Biochemist: Which surface does this antibody Fv cover on its target, a DUF2218 domain-containing protein from Hyphomonas?

The target is: MITSTLVPTAKAEKYITQLARHWGHKFEVTEDAGTRIINFGAARCFLSAEPDALKATIETPSEDASKLEEVVADHLNRFAHREGPLTFNWTRLPA

The starting design is: VH: QVQLQESGPGLVKPSQTLSLTCSFSGFSLNDPFYYLGWIRQPSGKGLEWLAYIDGDDDTLYNPSLKSRLTISKDTSKNQVSLKITSVTAADTAVYFCARELTISRQYWGQGTLVTVSS VL: DIQMTQSTSSLSASVGDRVTITCRASQRIGTLFAWYQQKPGKAVKLLIYYAKILLSGVPSRFSGSGSGTDYTLTISSLQQEDFATYFCQQYNFDSYTFGQGTKLEIK

Modelled complex:
């Protein structure tokens, strides 16, 4: 299962860097072509910056990604405390 | 379903070590995204967060109490334990265990009273 | 560390009243702020997180506001079941601190 969200923000690079540092002590973090990849084990989270958005994508073998979606959103929102809660609209992508 | 149950000694004498246990069911203690821990409430007073431990055994302690606190996890018994050393009357409180996934996804136990008295 | 102060320990009001409970942080915490409700003999219950987001299932008469250091919980029309103690909380990755609580008593 793959789900993705485009999160409106001018600070995507900042939040991606903060999240990668925060989780880097717990999970393997790699980078491919400007995309940060956080390996949760069976699942992965892909983070990339677009001009006015943060793109977050979750790849999981589970049919229910809601736990990971909520965890990723909560962590990003803790970094985004100055601009208020970010808007997340997760959509399931075709295989 | 998720269930949390505190267990404690009820009465502890000053200067002793207070030991608390929380028994869990309905989820895995080894899940690295769950934080498991303790909050206390002295009678008629506010809430005070004490400690969390996660599925990877990473710990987080209240800085003002850190030197007296030890949190540990026993996966085989589905339990999380807290020890508080050198207790005084100020440690008299209801002790709650809790599980947090996110700020909006929390479960709290019903609490167990511990009284520190001679 | 960050101290959370609820200067009013007890507040009396009547059913139907608009009630405001306040909390102050010792330093700026932005939106990393929550409100909890506790009824006697009951589990603590989250009401509001990120200062203003209402938890699903919490009645719409509850609302939160504030940023920086000063925060409020508002109950727009007090109901009998709202008799409880209300706690504010700051949260971050490093620590959690609660206010002392404000007990709301129904006249």
């Amino acid at each position: 299962m793959i789900t993705s969200t485009l999160v409106p923000t001018a600070k995507a690079e900042k939040y991606i860097t903060q999240l990668a540092r925060h989780w880097g002590h717990k999970f393997e973090v790699t980078e491919d072509a400007g995309t940060r990849i956080i390996n949760f084990g069976a699942a992965r989270c892909f983070l990339s910056a677009e001009p006015d958005a943060l793109k977050a994508t979750i790849e999981t073998p589970s049919e229910d990604a809601s736990k990971l979606e909520e965890v990723v959103a909560d962590h990003l929102n803790r970094f985004a405390h100055r601009e208020g809660p970010l808007t997340f609209n997760w959509t399931r992508l075709p295989a | 379903q998720v269930q949390l149950q505190e267990s404690g000694p009820g009465l502890v004498k000053p200067s002793q070590t207070l030991s608390l246990t929380c028994s869990f069911s309905g989820f895995s203690l080894n899940d690295p995204f769950y934080y498991l821990g303790w909050i206390r409430q002295p009678s008629g007073k506010g809430l005070e967060w004490l400690a969390y431990i996660d599925g990877d055994d990473d710990t987080l302690y209240n800085p003002s109490l850190k030197s007296r606190l030890t949190i540990s996890k026993d996966t085989s018994k589905n339990q999380v334990s807290l020890k508080i050393t050198s207790v005084t009357a100020a440690d008299t409180a209801v002790y709650f265990c809790a599980r947090e996934l996110t700020i909006s996804r929390q479960y709290w136990g019903q609490g167990t009273l511990v009284t520190v008295s001679s | 560390d960050i101290q959370m102060t609820q200067s009013t320990s007890s507040l009396s009001a009547s059913v139907g009243d608009r009630v405001t409970i306040t909390c102050r942080a010792s330093q700026r915490i932005g939106t990393l702020f929550a409100w909890y409700q506790q009824k006697p003999g009951k589990a603590v219950k989250l009401l509001i997180y990120y200062a203003k987001i209402l938890l699903s299932g919490v009645p719409s008469r509850f609302s939160g506001s504030g940023s920086g250091t000063d925060y409020t919980l508002t109950i727009s029309s007090l109901q009998q079941e709202d008799f409880a103690t209300y706690f504010c909380q700051q949260y971050n990755f490093d620590s959690y601190t609660f206010g002392q609580g404000t007990k709301l008593e129904i006249k």

Structural biologist: A mostly helical face, with a hydrophobic patch around F27, F40, L68 and V71, the charged K26, K67, E70, D74 and R78, and a loop carrying H81 and P85. Binder residues always carry VH or VL, unlabelled ones are the target's, and numbering is sequential along each chain. All structures and binding outcomes here are computed, not measured. Each candidate is built on and compared with the best design so far, the reference.

Biochemist: Does VL N92->D compromise recognition of the target?

Structural biologist: No, predicted recognition is about the same. The asparagine in CDR-L3 only grazes R78, while the aspartate makes a backbone hydrogen bond to it. VL R28 also comes near the like-charged R82, which may offset any gain. The starting design remains the reference.

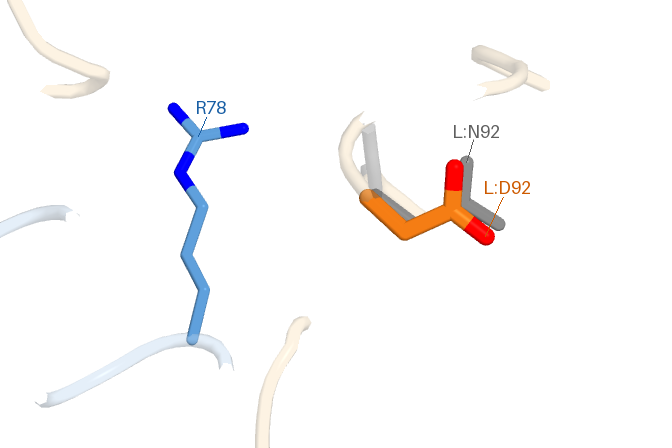
VL N92->D beside target R78, with the old side chain gray, the new one orange and target residues blue. Each close-up shows one of several predicted models, with close polar atoms joined by dashes; a bond that most other predictions lack is treated as absent in the text.

Biochemist: Which direction does binding move with VH F33->W?

Structural biologist: Downward, in the prediction, so the edit is dropped. This CDR-H1 phenylalanine nestles against F27, F40, K67, L68 and V71. With tryptophan there is no reliable bound arrangement to inspect, but the larger ring may not fit the patch.

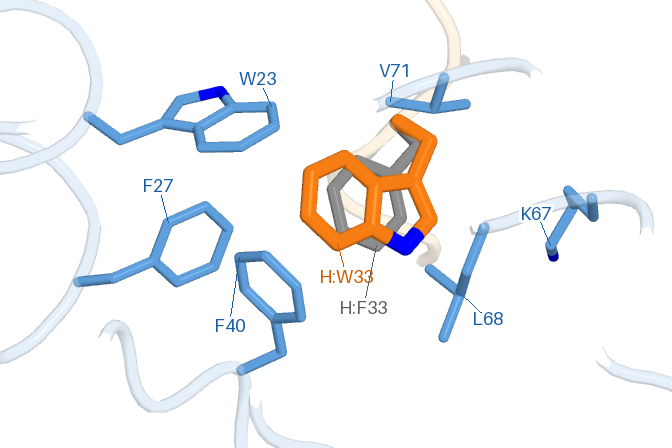
VH F33->W among target W23, F27, F40, K67, L68 and V71.

Biochemist: Would the Fv bind better or worse after VH E100->K?

Structural biologist: Better, as modelled, and this becomes the reference. The local contacts don't explain it: a CDR-H3 salt bridge to R78 gives way to neighbouring positive charges. Elsewhere, VH F33 reaches W23 and VH D56 pairs with K26, while VH P32 loses its backbone hydrogen bond to K26 and VL Y91 its packing on R78. The benefit may lie in that wider adjustment.

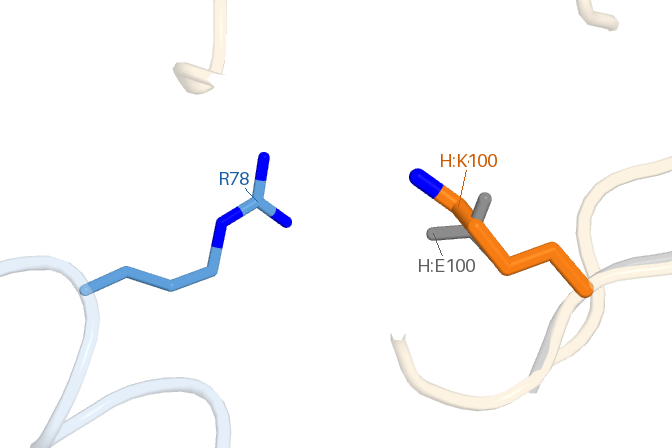
VH E100->K beside target R78.

Biochemist: What's the likely effect of VH D31->T, VH K100->A and VL Y50->P together?

Structural biologist: A large predicted loss in binding, so none is kept. In the reference, VH D31 forms a salt bridge with K67, VH K100 lies near R78, and VL Y50 hydrogen-bonds to D74 while resting on N77 and P85. The candidate cannot be placed with confidence. Losing the tyrosine is a plausible cause, but it isn't isolated.

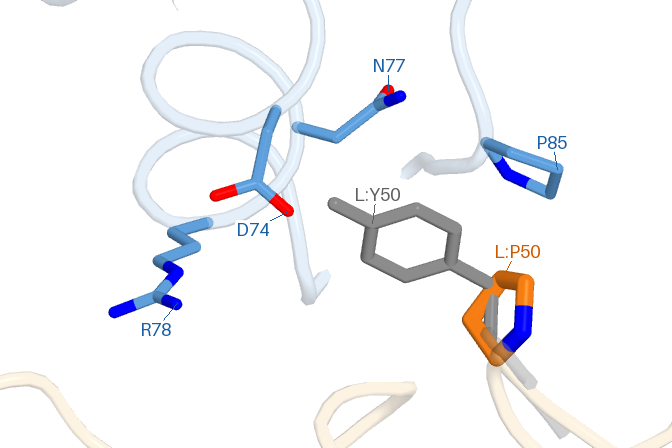
VL Y50->P with target D74, N77, R78 and P85.

Biochemist: Does VH T102->H give better affinity than the reference has?

Structural biologist: No, far poorer predicted affinity, and threonine stays. It sits in CDR-H3 against E70, V71 and D74. The histidine candidate has no dependable pose; perhaps a ring is too bulky so close to the helix.

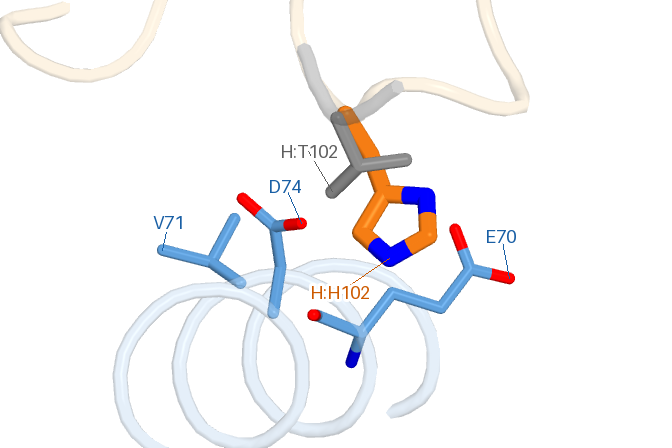
VH T102->H with target E70, V71 and D74.

Biochemist: Suppose VH D31->Y, VH D54->S and VL F93->G were introduced. What would happen to binding?

Structural biologist: Little change is expected, and the reference stands. The VH edits give up salt bridges to K67 and K26 respectively, and glycine removes a ring lying against H22, H75, R78 and F79. In possible compensation, VH Y34 hydrogen-bonds to K67, VH D56 leans on K26, and VH K100 is no longer close to R78.

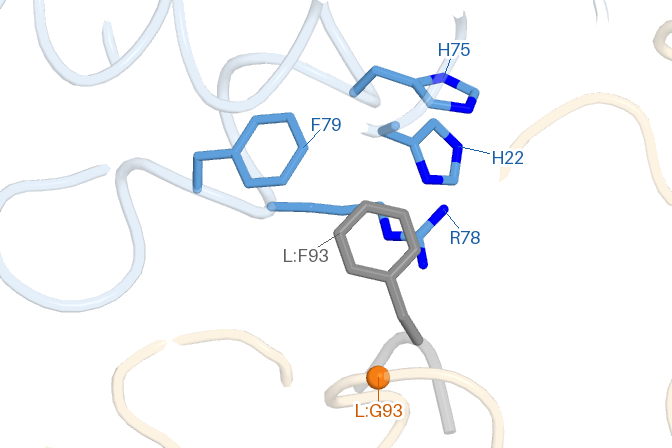
VL F93->G with target H22, H75, R78 and F79.

Biochemist: Do VH F33->L, VH D58->S and VL I29->N compromise recognition?

Structural biologist: Yes, predicted recognition suffers, and all are dropped. Leucine keeps F27 and V71 but loses W23, F40, K67 and L68. The salt bridges from VH D58 and VH D56 to K26 disappear, while VL position 29 only brushes H81 either way. Poorer filling of the hydrophobic patch may be responsible, though the edits aren't separated.

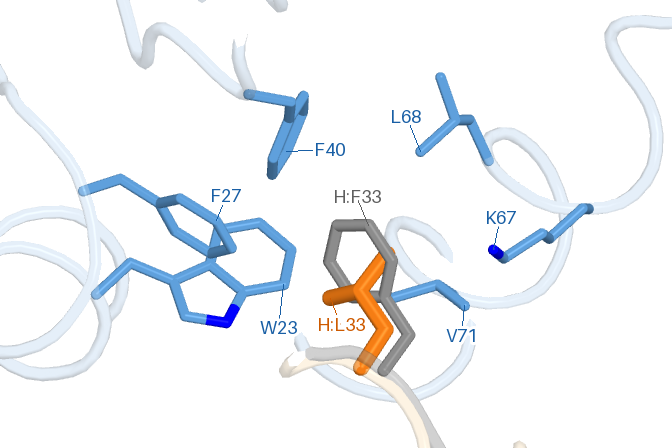
VH F33->L among target W23, F27, F40, K67, L68 and V71.

Biochemist: Which way does binding move with VL F93->Q?

Structural biologist: Nowhere much; the prediction stays flat and the reference is unchanged. Glutamine makes no lasting contact where the ring met H22, H75, R78 and F79, but VL D94 gains a salt bridge to R78. Together with the glycine candidate, this suggests the ring is dispensable despite its broad contact.

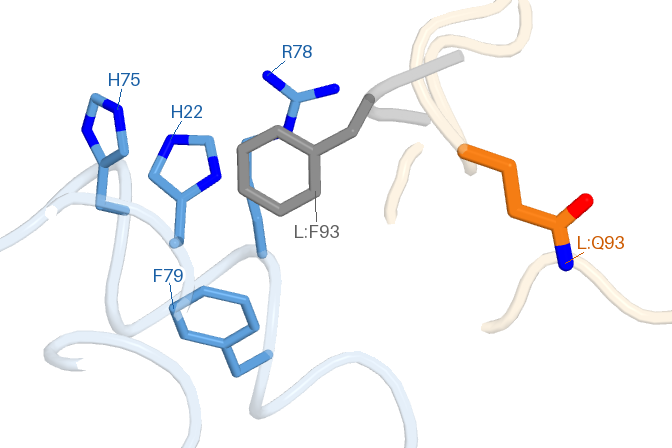
VL F93->Q with target H22, H75, R78 and F79.

Biochemist: Would binding be better or worse after VH R105->A?

Structural biologist: Far worse, by prediction, so the edit is discarded. The CDR-H3 arginine lies along E70 and forms a salt bridge with it. Alanine has neither the reach nor the charge, which may be why no convincing complex emerges.

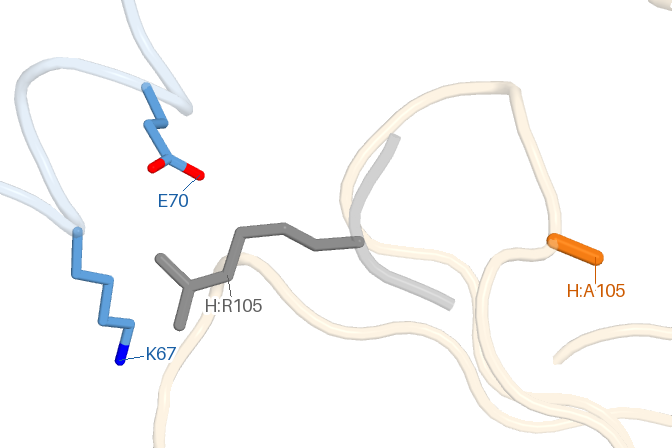
VH R105->A laid onto the reference's pose, with target K67 and E70.

Biochemist: What's the likely effect of VL T31->D?

Structural biologist: A loss in computed binding, so threonine is retained. In CDR-L1 it hydrogen-bonds to the backbone of H81, partly through its own backbone, whereas aspartate holds no stable contact. VH D56 also loses its salt bridge to K26, and VL K52 its packing on P85. The threonine probably helps seat the target's loop.

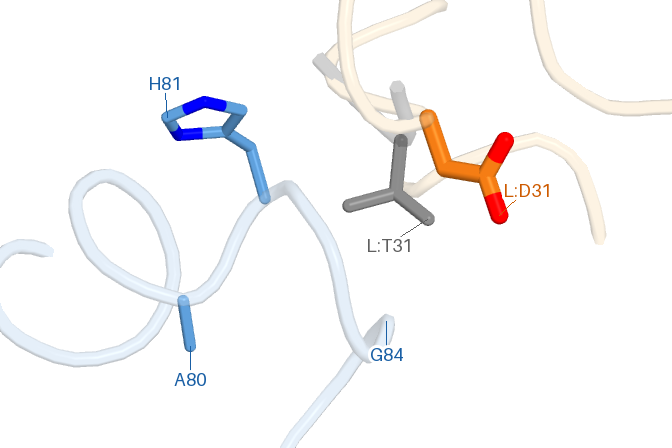
VL T31->D with target A80, H81 and G84.

Biochemist: Does VH D56->S give better affinity than the reference has?

Structural biologist: Yes, far better predicted affinity, making this the new reference. In CDR-H2, serine rests against K26 instead of forming a salt bridge, and VH D58 loses its bridge to K26 too. VH D54 already pairs with that lysine, so thinning the acidic cluster may ease repulsion and the cost of shedding water.

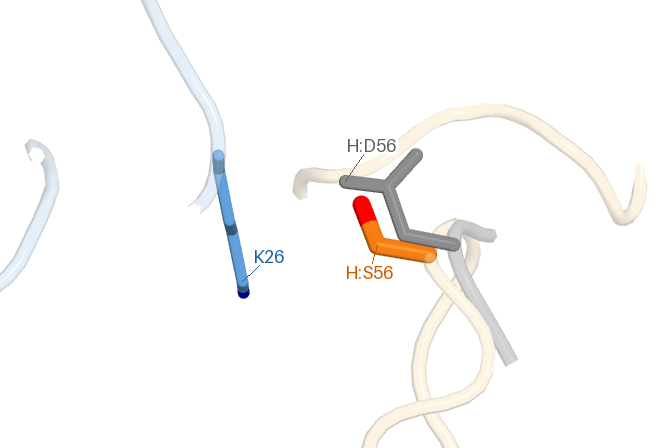
VH D56->S beside target K26.

Biochemist: Suppose VL K52->I were introduced. What would happen?

Structural biologist: Probably little change in modelled binding, and it isn't adopted. The CDR-L2 lysine skims P85, whereas isoleucine settles against it, and VL Y50 gains contact with R78. The extra packing apparently adds little.

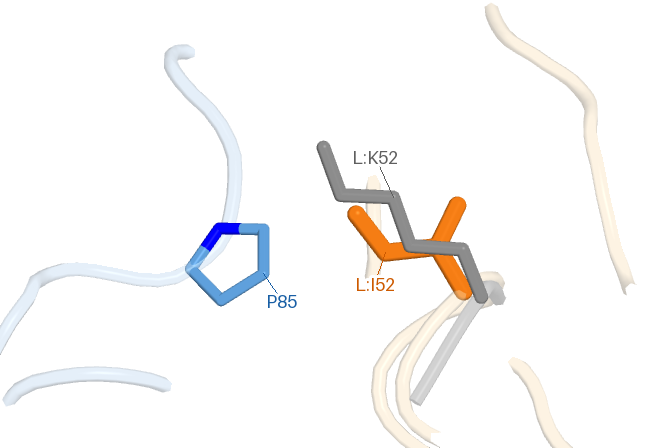
VL K52->I beside target P85.

Biochemist: Does VH Y34->W compromise recognition?

Structural biologist: No, predicted recognition is essentially unaffected, and the reference stands. Tyrosine lies against K67, which tryptophan hardly meets. Gains elsewhere may balance that: VH D58 pairs with K26, VH T102 hydrogen-bonds to E70, and VL Y50 contacts R78.

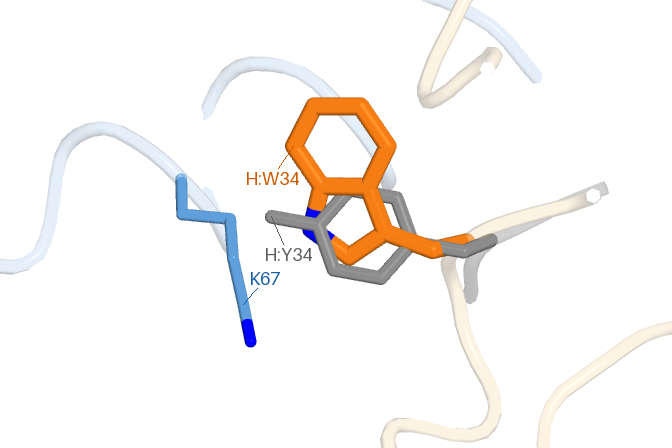
VH Y34->W beside target K67.

Biochemist: Which direction does binding move with VH R105->H?

Structural biologist: Downward, as computed, so it isn't kept. Histidine contacts and hydrogen-bonds to E70, and VH T102 adds a hydrogen bond there, but the salt bridge is gone. Retaining a polar partner for E70 may be why the loss is milder than with alanine.

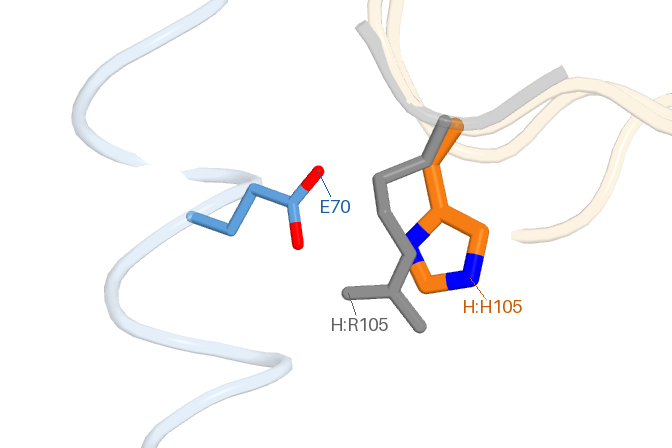
VH R105->H beside target E70.

Biochemist: Would the Fv bind better or worse after VH D31->G, VH D54->P and VL L32->F?

Structural biologist: Far worse in the prediction, and none carries forward. The VH edits remove salt bridges to K67 and K26. The VL leucine touches R78 and H81, whereas phenylalanine touches N77 and R78. VL T31 also loses its hydrogen bonds to H81, and VL Y50 its bond to the D74 backbone. An earlier candidate tolerated losing both bridges, so I suspect the disturbed VL contacts, though glycine and proline could also distort the VH loops.

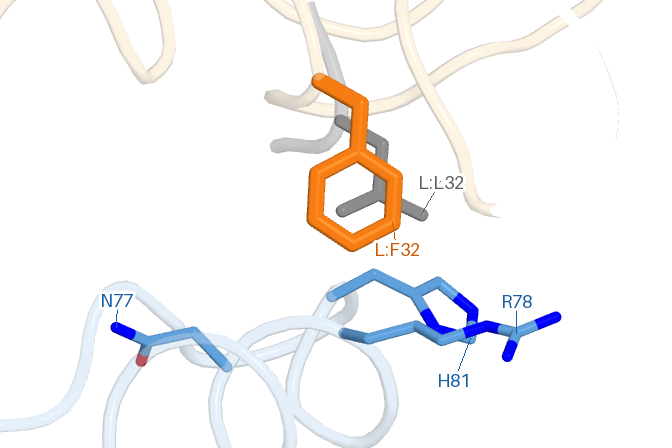
VL L32->F with target N77, R78 and H81.

Biochemist: What's the likely effect of VH R105->N, VL L32->N and VL L55->Q?

Structural biologist: A predicted gain in binding, and this becomes the reference. VH N105 replaces the salt bridge to E70 with a hydrogen bond, joined by one from VH T102. VL N32 gives up leucine's contact with H81 but stays against R78 and hydrogen-bonds to its backbone, and VL Y50 also meets R78. VL position 55 has no persistent contact before or after. Since histidine also bonded to E70 yet fared worse, the gain may come from VL, but no single edit can be credited.

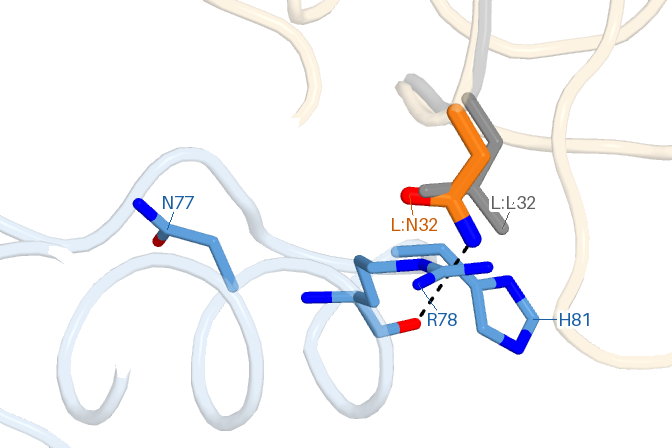
VL L32->N with target N77, R78 and H81.

Biochemist: Which design is best overall?

Structural biologist: That one, which is predicted to bind far better than the start. It carries VH D56->S, VH E100->K, VH R105->N, VL L32->N and VL L55->Q.

Its sequence is: VH: QVQLQESGPGLVKPSQTLSLTCSFSGFSLNDPFYYLGWIRQPSGKGLEWLAYIDGSDDTLYNPSLKSRLTISKDTSKNQVSLKITSVTAADTAVYFCARKLTISNQYWGQGTLVTVSS VL: DIQMTQSTSSLSASVGDRVTITCRASQRIGTNFAWYQQKPGKAVKLLIYYAKILQSGVPSRFSGSGSGTDYTLTISSLQQEDFATYFCQQYNFDSYTFGQGTKLEIK

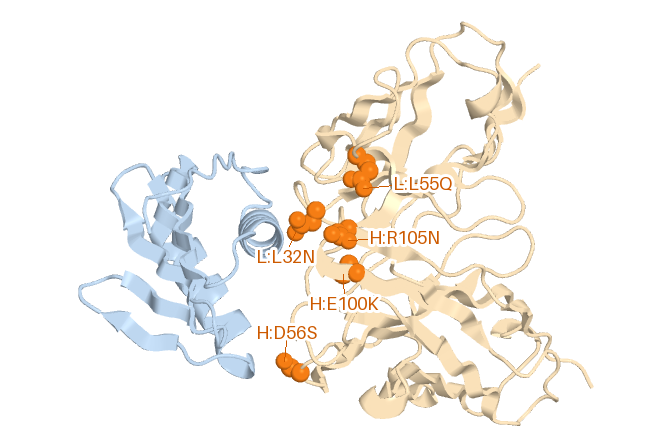
The whole final complex, target pale blue and binder pale orange, with side chains that differ from the start as orange spheres.

Biochemist: So what does this target want from a binder?

Structural biologist: The predictions favor phenylalanine at VH 33 for the hydrophobic patch, a compact threonine at VH 102 against the helix, and threonine at VL 31 for the H81 backbone. E70 appears to need a polar partner at VH 105: arginine, or asparagine alongside VL N32 and VL Q55. VL Y50 looks worth keeping, though it is never changed alone. Serine is favored over aspartate at VH 56, and lysine over glutamate at VH 100, so a salt bridge is not automatically an asset.

VL 52, VL 92, VL 93 and VH 34 tolerate the replacements tried. The predictions argue against extra bulk at VH 33 or VH 102, aspartate at VL 31, and alanine or histidine at VH 105. Less certainly, because they come with other edits, they disfavor leucine at VH 33, phenylalanine at VL 32, and proline at VL 50 or VH 54.